A tryptophan, large and aromatic, stood out from one of the helices at this site on a short-chain dehydrogenase from Haladaptatus sp. R4. The site also took in a second helix and the edge of a β-strand. Every structure and outcome described here was computed, and none was measured at the bench.

The target, possibly one domain of the full protein: MEHLTRYWAVELAPEVRVNAVAPGPTATGALERAGLSEEQLERMQEQQTVPLGRSAEPEEIAEWIVRLADSCSDWVTGQVFPIDGGYNLIE

The starting design, a 65-residue minibinder: SIHMFLFKRKDKGKEKKLLVIDAASLHYGKEIIDFIRKNGIRVVVIEKISESLLPAVKKIFLARQ

Here is the predicted structure of the unmutated complex.
Amino acid sequence: MEHLTRYWAVELAPEVRVNAVAPGPTATGALERAGLSEEQLERMQEQQTVPLGRSAEPEEIAEWIVRLADSCSDWVTGQVFPIDGGYNLIE
Amino acid sequence: SIHMFLFKRKDKGKEKKLLVIDAASLHYGKEIIDFIRKNGIRVVVIEKISESLLPAVKKIFLARQ
């Protein structure tokens, strides 16, 4: 992803900016949380390997996607943004 | 499958366009490049697009008029 993002950014400059978002763990629905068994609670605790302590909501990822399309980022191209609560820092 | 999604918004009569592309779809070659260049599209690449992400992008993109 990173090499292709950089290649396209250079190729399409200056008319077009190209950036990437790499999402971390993202919430899928409230039903799983509301109906959690003891096993499911243990799995959620294992997901505490995210430094910020939770999965993202889809809107938190979408905000960054839209910012990369807006004028506030006009000097940003060819970059990959991990939006992941620090997940990629811990393995 | 092909995961590319185009969003359009009007700002003071000018149309702004956002293309969200799955990272795997970047391999489609020159036809996609020519389309993007001709339309002045702002491009965001996503490693993996989920069903809940695209409605959120649409909502937030349209709200930022």
């Amino acid at each position: 992803m990173e090499h292709l993002t950089r290649y396209w950014a250079v190729e399409l400059a200056p008319e077009v900016r190209v950036n990437a978002v790499a999402p971390g763990p993202t919430a899928t629905g409230a039903l799983e949380r509301a109906g959690l068994s003891e096993e499911q609670l243990e799995r959620m605790q294992e997901q505490q390997t995210v430094p910020l302590g939770r999965s993202a909501e889809p809107e938190e990822i979408a905000e960054w996607i839209v910012r990369l399309a807006d004028s506030c980022s006009d000097w940003v191209t060819g970059q990959v943004f991990p939006i992941d609560g620090g997940y990629n820092l811990i393995e | 499958s092909i995961h590319m999604f185009l969003f359009k918004r009007k700002d003071k009569g000018k149309e702004k366009k956002l293309l969200v592309i799955d990272a795997a779809s970047l391999h489609y070659g020159k036809e996609i490049i020519d389309f993007i260049r001709k339309n002045g599209i702002r491009v965001v690449v996503i490693e993996k697009i989920s069903e809940s992400l695209l409605p959120a992008v649409k909502k937030i993109f349209l709200a930022r008029q």

In the starting model, the binder's third strand paired with the target's strand, and its second helix lay along the target helix running from P58 to A69. Each candidate made one swap in the parent sequence, meaning the best design up to that point.

The first candidate was L18T, in the binder's second strand, where leucine rested against the target's A69. With L18T introduced, the predicted affinity fell sharply, and the swap was dropped. Threonine still reached A69, and small contacts shifted elsewhere, including the binder's D11 coming near the like-charged target D70. A shorter, more polar side chain probably covered this nonpolar spot less well.

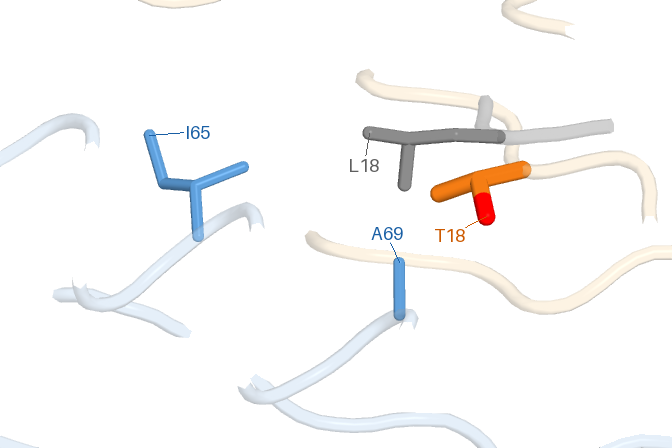
L18T beside the target's I65 and A69, with the old side chain gray, the new one orange and target residues blue. In every panel, a dashed line is a polar contact in that particular model; the text counts only contacts that most of the models share.

I36S changed an isoleucine in the binder's first helix that lay against the target's V16. The modelling placed it below the parent sequence, which was kept. Serine only grazed V16, so the likely cost was the hydrophobic contact that the larger side chain had supplied.

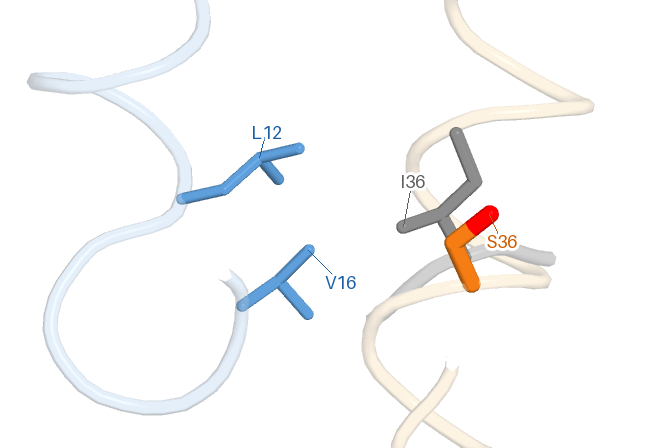
I36S with the target's L12 and V16.

L18R returned to the binder leucine lying on the target's A69. Predicted binding went down, and leucine stayed. Arginine kept that contact and added a hydrogen bond to the A69 backbone, while the binder's V43 picked up the target's R17. Added contacts thus did not guarantee a gain. Taken together, threonine and arginine suggested that this position preferred a fully nonpolar side chain.

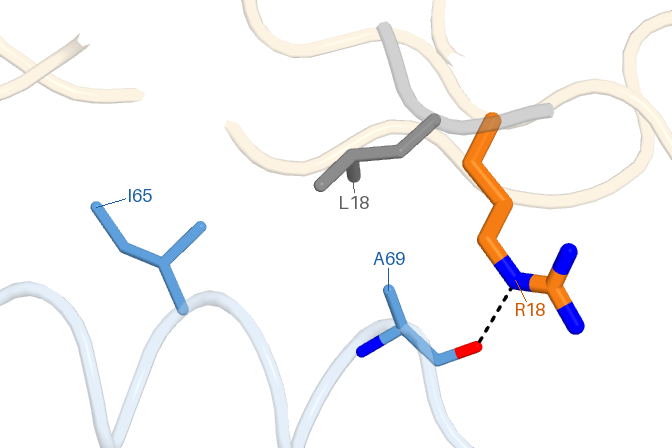
L18R next to the target's I65 and A69.

E47D shortened a glutamate in the binder's third strand that touched the target's M1 and made a backbone hydrogen bond with V21. With aspartate swapped in, the design was expected to bind much like the parent sequence, and it was not adopted. Both contacts survived, which made sense for a swap that kept the charge and a hydrogen bond that needed no side chain.

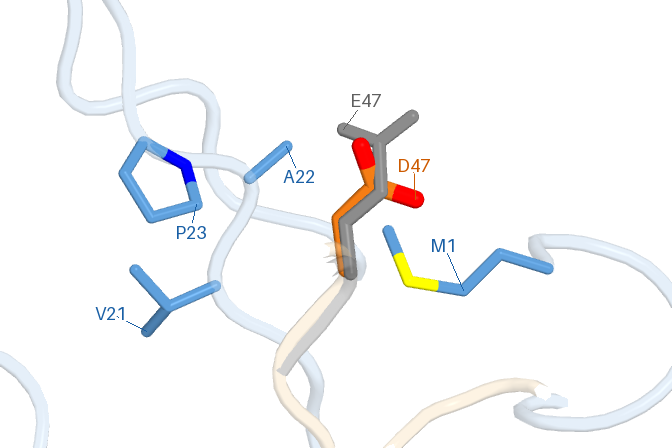
E47D among the target's M1, V21, A22 and P23.

V43T, earlier in the same strand, replaced a valine that sat against the target's V18. Once it was introduced, the computed affinity rose by a large margin, and this candidate became the parent sequence. Threonine lay against the target's A69 instead. Elsewhere, the binder's K16 gained a hydrogen bond to the A69 backbone, and its I46 reached the target's T5. Threonine has nearly the shape of valine and also suits a strand, but trades a methyl group for a hydroxyl. That may have let the strand settle differently against the target, although the contacts showed no hydrogen bond from the hydroxyl to account for the gain.

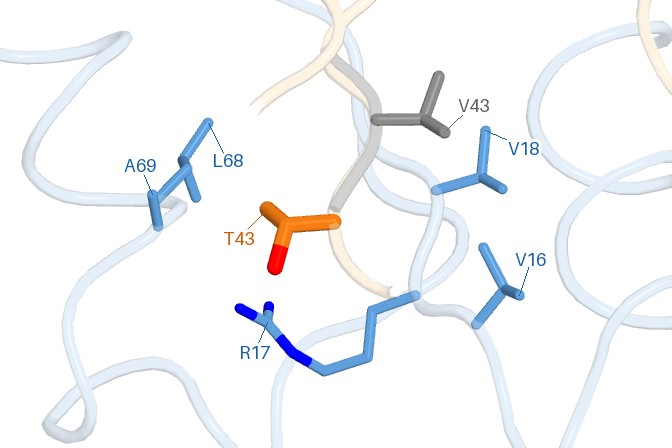
V43T with the target's V16, R17, V18, L68 and A69.

K16I removed that lysine from the binder's second strand, along with its hydrogen bond to the backbone of the target's A69. The prediction put it level with the parent sequence, so lysine was retained. Isoleucine hardly reached A69, while the binder's T43 gained a hydrogen bond to the target's R17. Either the new bond compensated or the old one had contributed little.

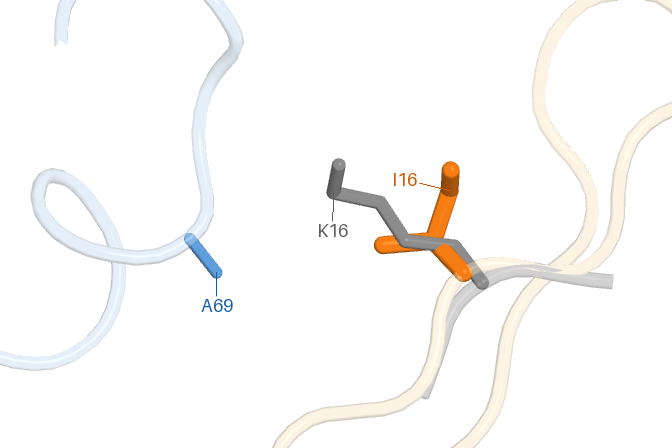
K16I near the target's A69.

L53Q altered a leucine in the binder's second helix that nestled among the target's I61, A62 and I65. Modelled binding dropped steeply, and the swap was rejected. Glutamine made no lasting contact with the target, and the binder took up a different pose. A polar amide was presumably a poor match for three hydrocarbon side chains, which offered it nothing to hydrogen-bond with.

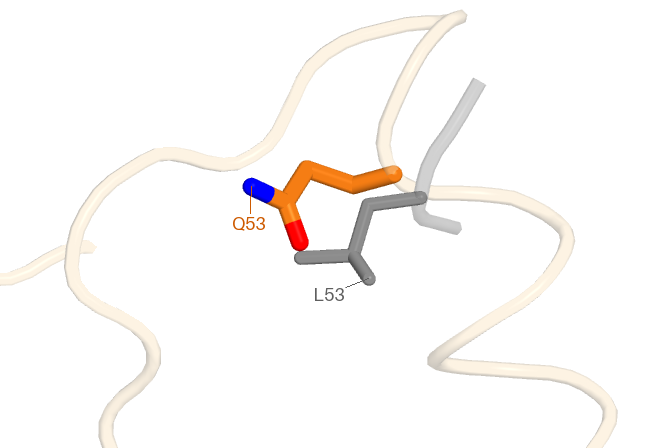
L53Q, with the old binder laid onto the new pose and no target residue close enough to be drawn.

V57I added one carbon a turn further along that binder helix, where valine met the target's A62 and I65. The result was predicted to bind about as well as the parent sequence, which stayed in place. Isoleucine touched the same two residues. There seemed to be room for the extra carbon, but little for it to gain.

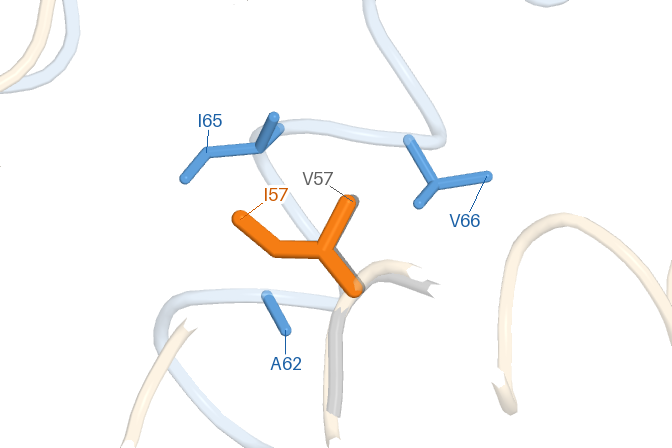
V57I against the target's A62, I65 and V66.

L53E put an acidic residue in place of the binder leucine that contacted the target's I61, A62 and I65. With this swap, the predicted affinity fell a long way, and leucine was kept. The pose changed again, leaving glutamate just brushing the target's W8. Since the neutral amide had also fared badly, charge alone was unlikely to be the cause. Both results pointed to leucine as a hydrophobic anchor for the helix.

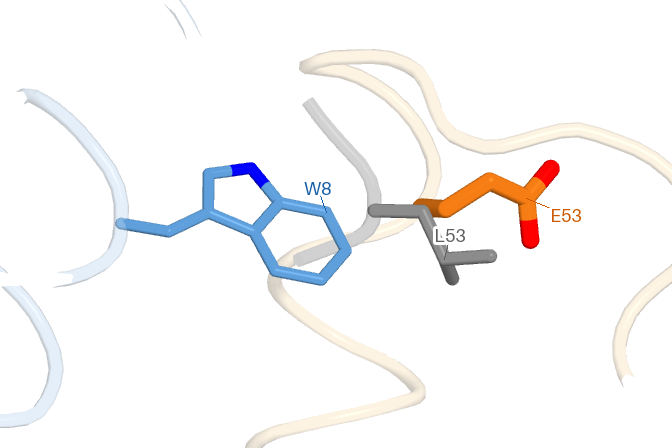
L53E and the target's W8, with the old binder laid onto the new pose.

A56G took the methyl group off a second-helix alanine that touched the target's P58 and E59. The calculation placed it alongside the parent sequence, and it was not carried forward. Glycine made only a glancing contact with the target's A62. The binder's L53 gained the target's P58, while binder I33 lost target L12 and binder E47 lost target V21 and P23. These rearrangements apparently added up to little, even though glycine tends to weaken helices.

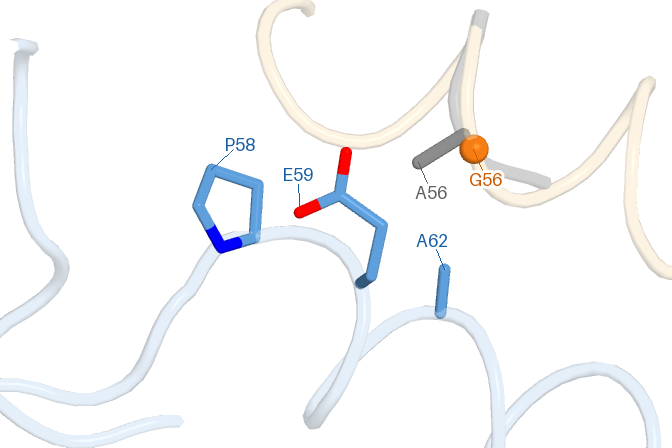
A56G by the target's P58, E59 and A62.

I60L moved the branch point of a binder side chain that spanned the target's E59, A62, E63 and V66. Predicted binding stayed put, as did the parent sequence. Leucine kept only A62 and E63, which suggested that a bulky nonpolar residue could serve here without matching every contact.

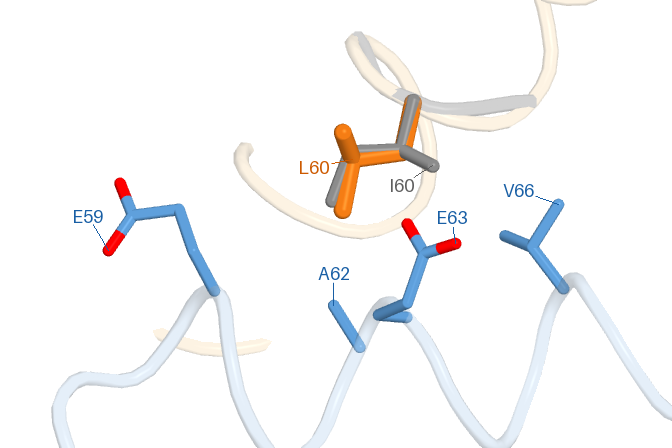
I60L facing the target's E59, A62, E63 and V66.

E47T revisited the binder's third-strand glutamate, which in the current parent sequence lay against the target's V21, P23 and I65. Swapping in threonine gave a stronger binder in the prediction, and it became the new parent sequence, with V43T retained. Threonine hydrogen-bonded to the V21 backbone and stayed against V21 and I65, while the binder's K48 took up P23. A small, uncharged, β-branched residue plausibly suited both the strand and these nonpolar neighbors. Aspartate, tried in the starting design, had shortened the side chain without removing the charge and had brought no gain.

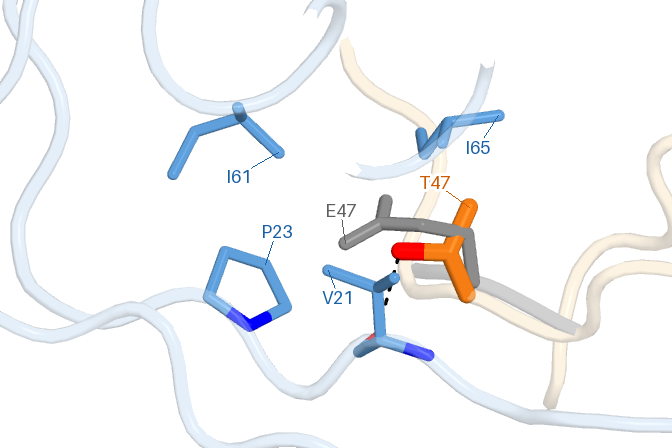
E47T among the target's V21, P23, I61 and I65.

S52V replaced a serine in the binder's second helix that leaned on the target's P58. With valine introduced, the modelled affinity held steady, and the swap was set aside. Valine kept P58 and also reached the target's T28, but this spot at the margin of the site seemed to offer little reward for extra nonpolar surface.

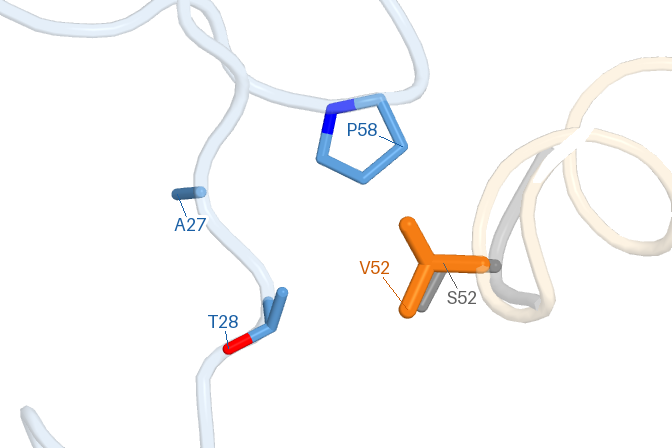
S52V near the target's A27, T28 and P58.

A56M lengthened the binder alanine beside the target's P58 and E59. It was computed to be on a par with the parent sequence, so alanine remained. Methionine touched the same pair, and the binder's I60 lost its contact with E59. With glycine and methionine both tolerated, side-chain size appeared to matter little here.

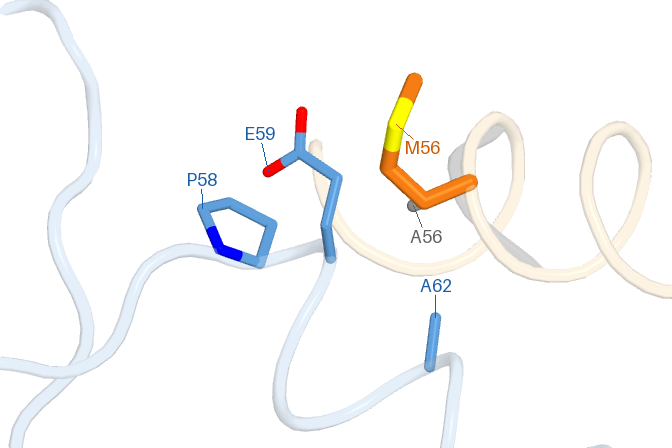
A56M with the target's P58, E59 and A62.

G29K gave a long, positive side chain to a position in the binder's first helix, where glycine had scarcely touched the target's W8. Expected binding was essentially unchanged, and the swap was not taken up. Lysine lay against W8 and formed a salt bridge with the target's E11. The cost of pinning down a flexible, well-hydrated side chain may have offset those contacts.

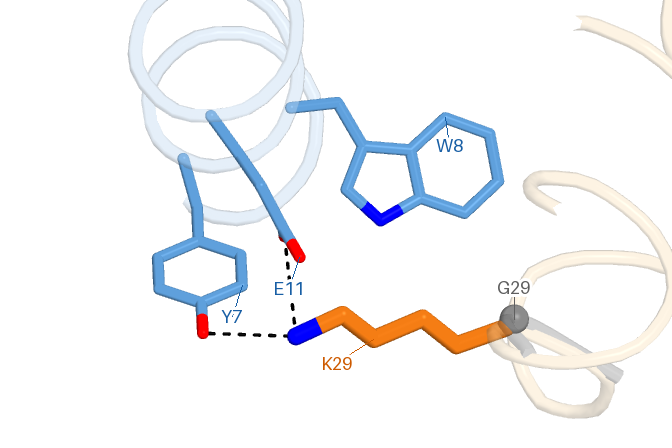
G29K beside the target's Y7, W8 and E11.

K16Y put an aromatic ring in place of the binder lysine that hydrogen-bonded to the backbone of the target's A69. This design was predicted to bind much as the parent sequence did, and lysine again stayed. Tyrosine found no persistent contact with the target. Together with the isoleucine result, this suggested that the lysine's hydrogen bond was dispensable.

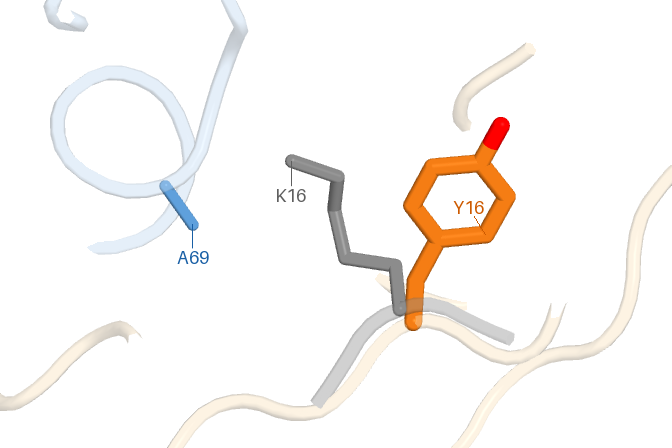
K16Y near the target's A69.

The best design overall carried V43T and E47T. It was predicted to bind far better than the starting design, and its interface was modelled with confidence.

Its sequence: SIHMFLFKRKDKGKEKKLLVIDAASLHYGKEIIDFIRKNGIRTVVITKISESLLPAVKKIFLARQ

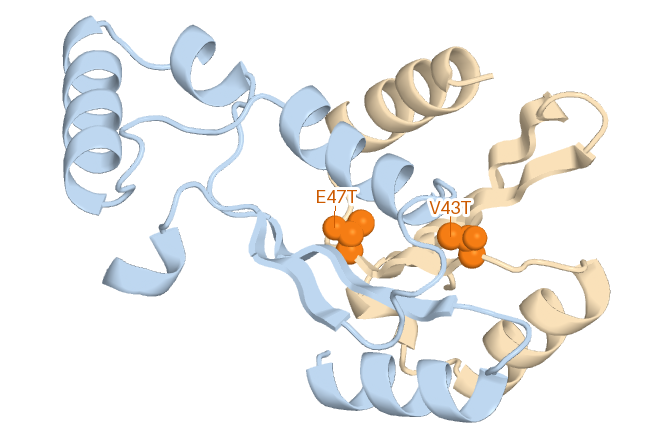
The whole final complex, with the target pale blue, the binder pale orange and the side chains that differ from the start as orange spheres.

The predictions favored a binder that paired with the target's strand and covered the nonpolar surfaces on either side. In the final model, the binder's R42, V44 and I46 made backbone hydrogen bonds along the target's R17, N19 and V21, a shift from the starting pairing through binder V45 and E47. Threonine was preferred at binder position 43, beside the target's A69, and at 47, where it could hydrogen-bond to the backbone of the target's V21. Binder L26, I32, I33 and I46 surrounded the target's W8, though none of them was varied.

The predictions also favored sizeable hydrophobic side chains at three binder positions: L53 on the target's I61, A62 and I65, L18 on its A69, and I36 on its L12 and V16. Binder positions 57 and 60 each accepted a similar nonpolar residue, while 16, 29, 52 and 56 were indifferent to the swaps tried, even those that added contacts. The changes to avoid were polar or charged residues at 53 and 18, and a small polar one at 36.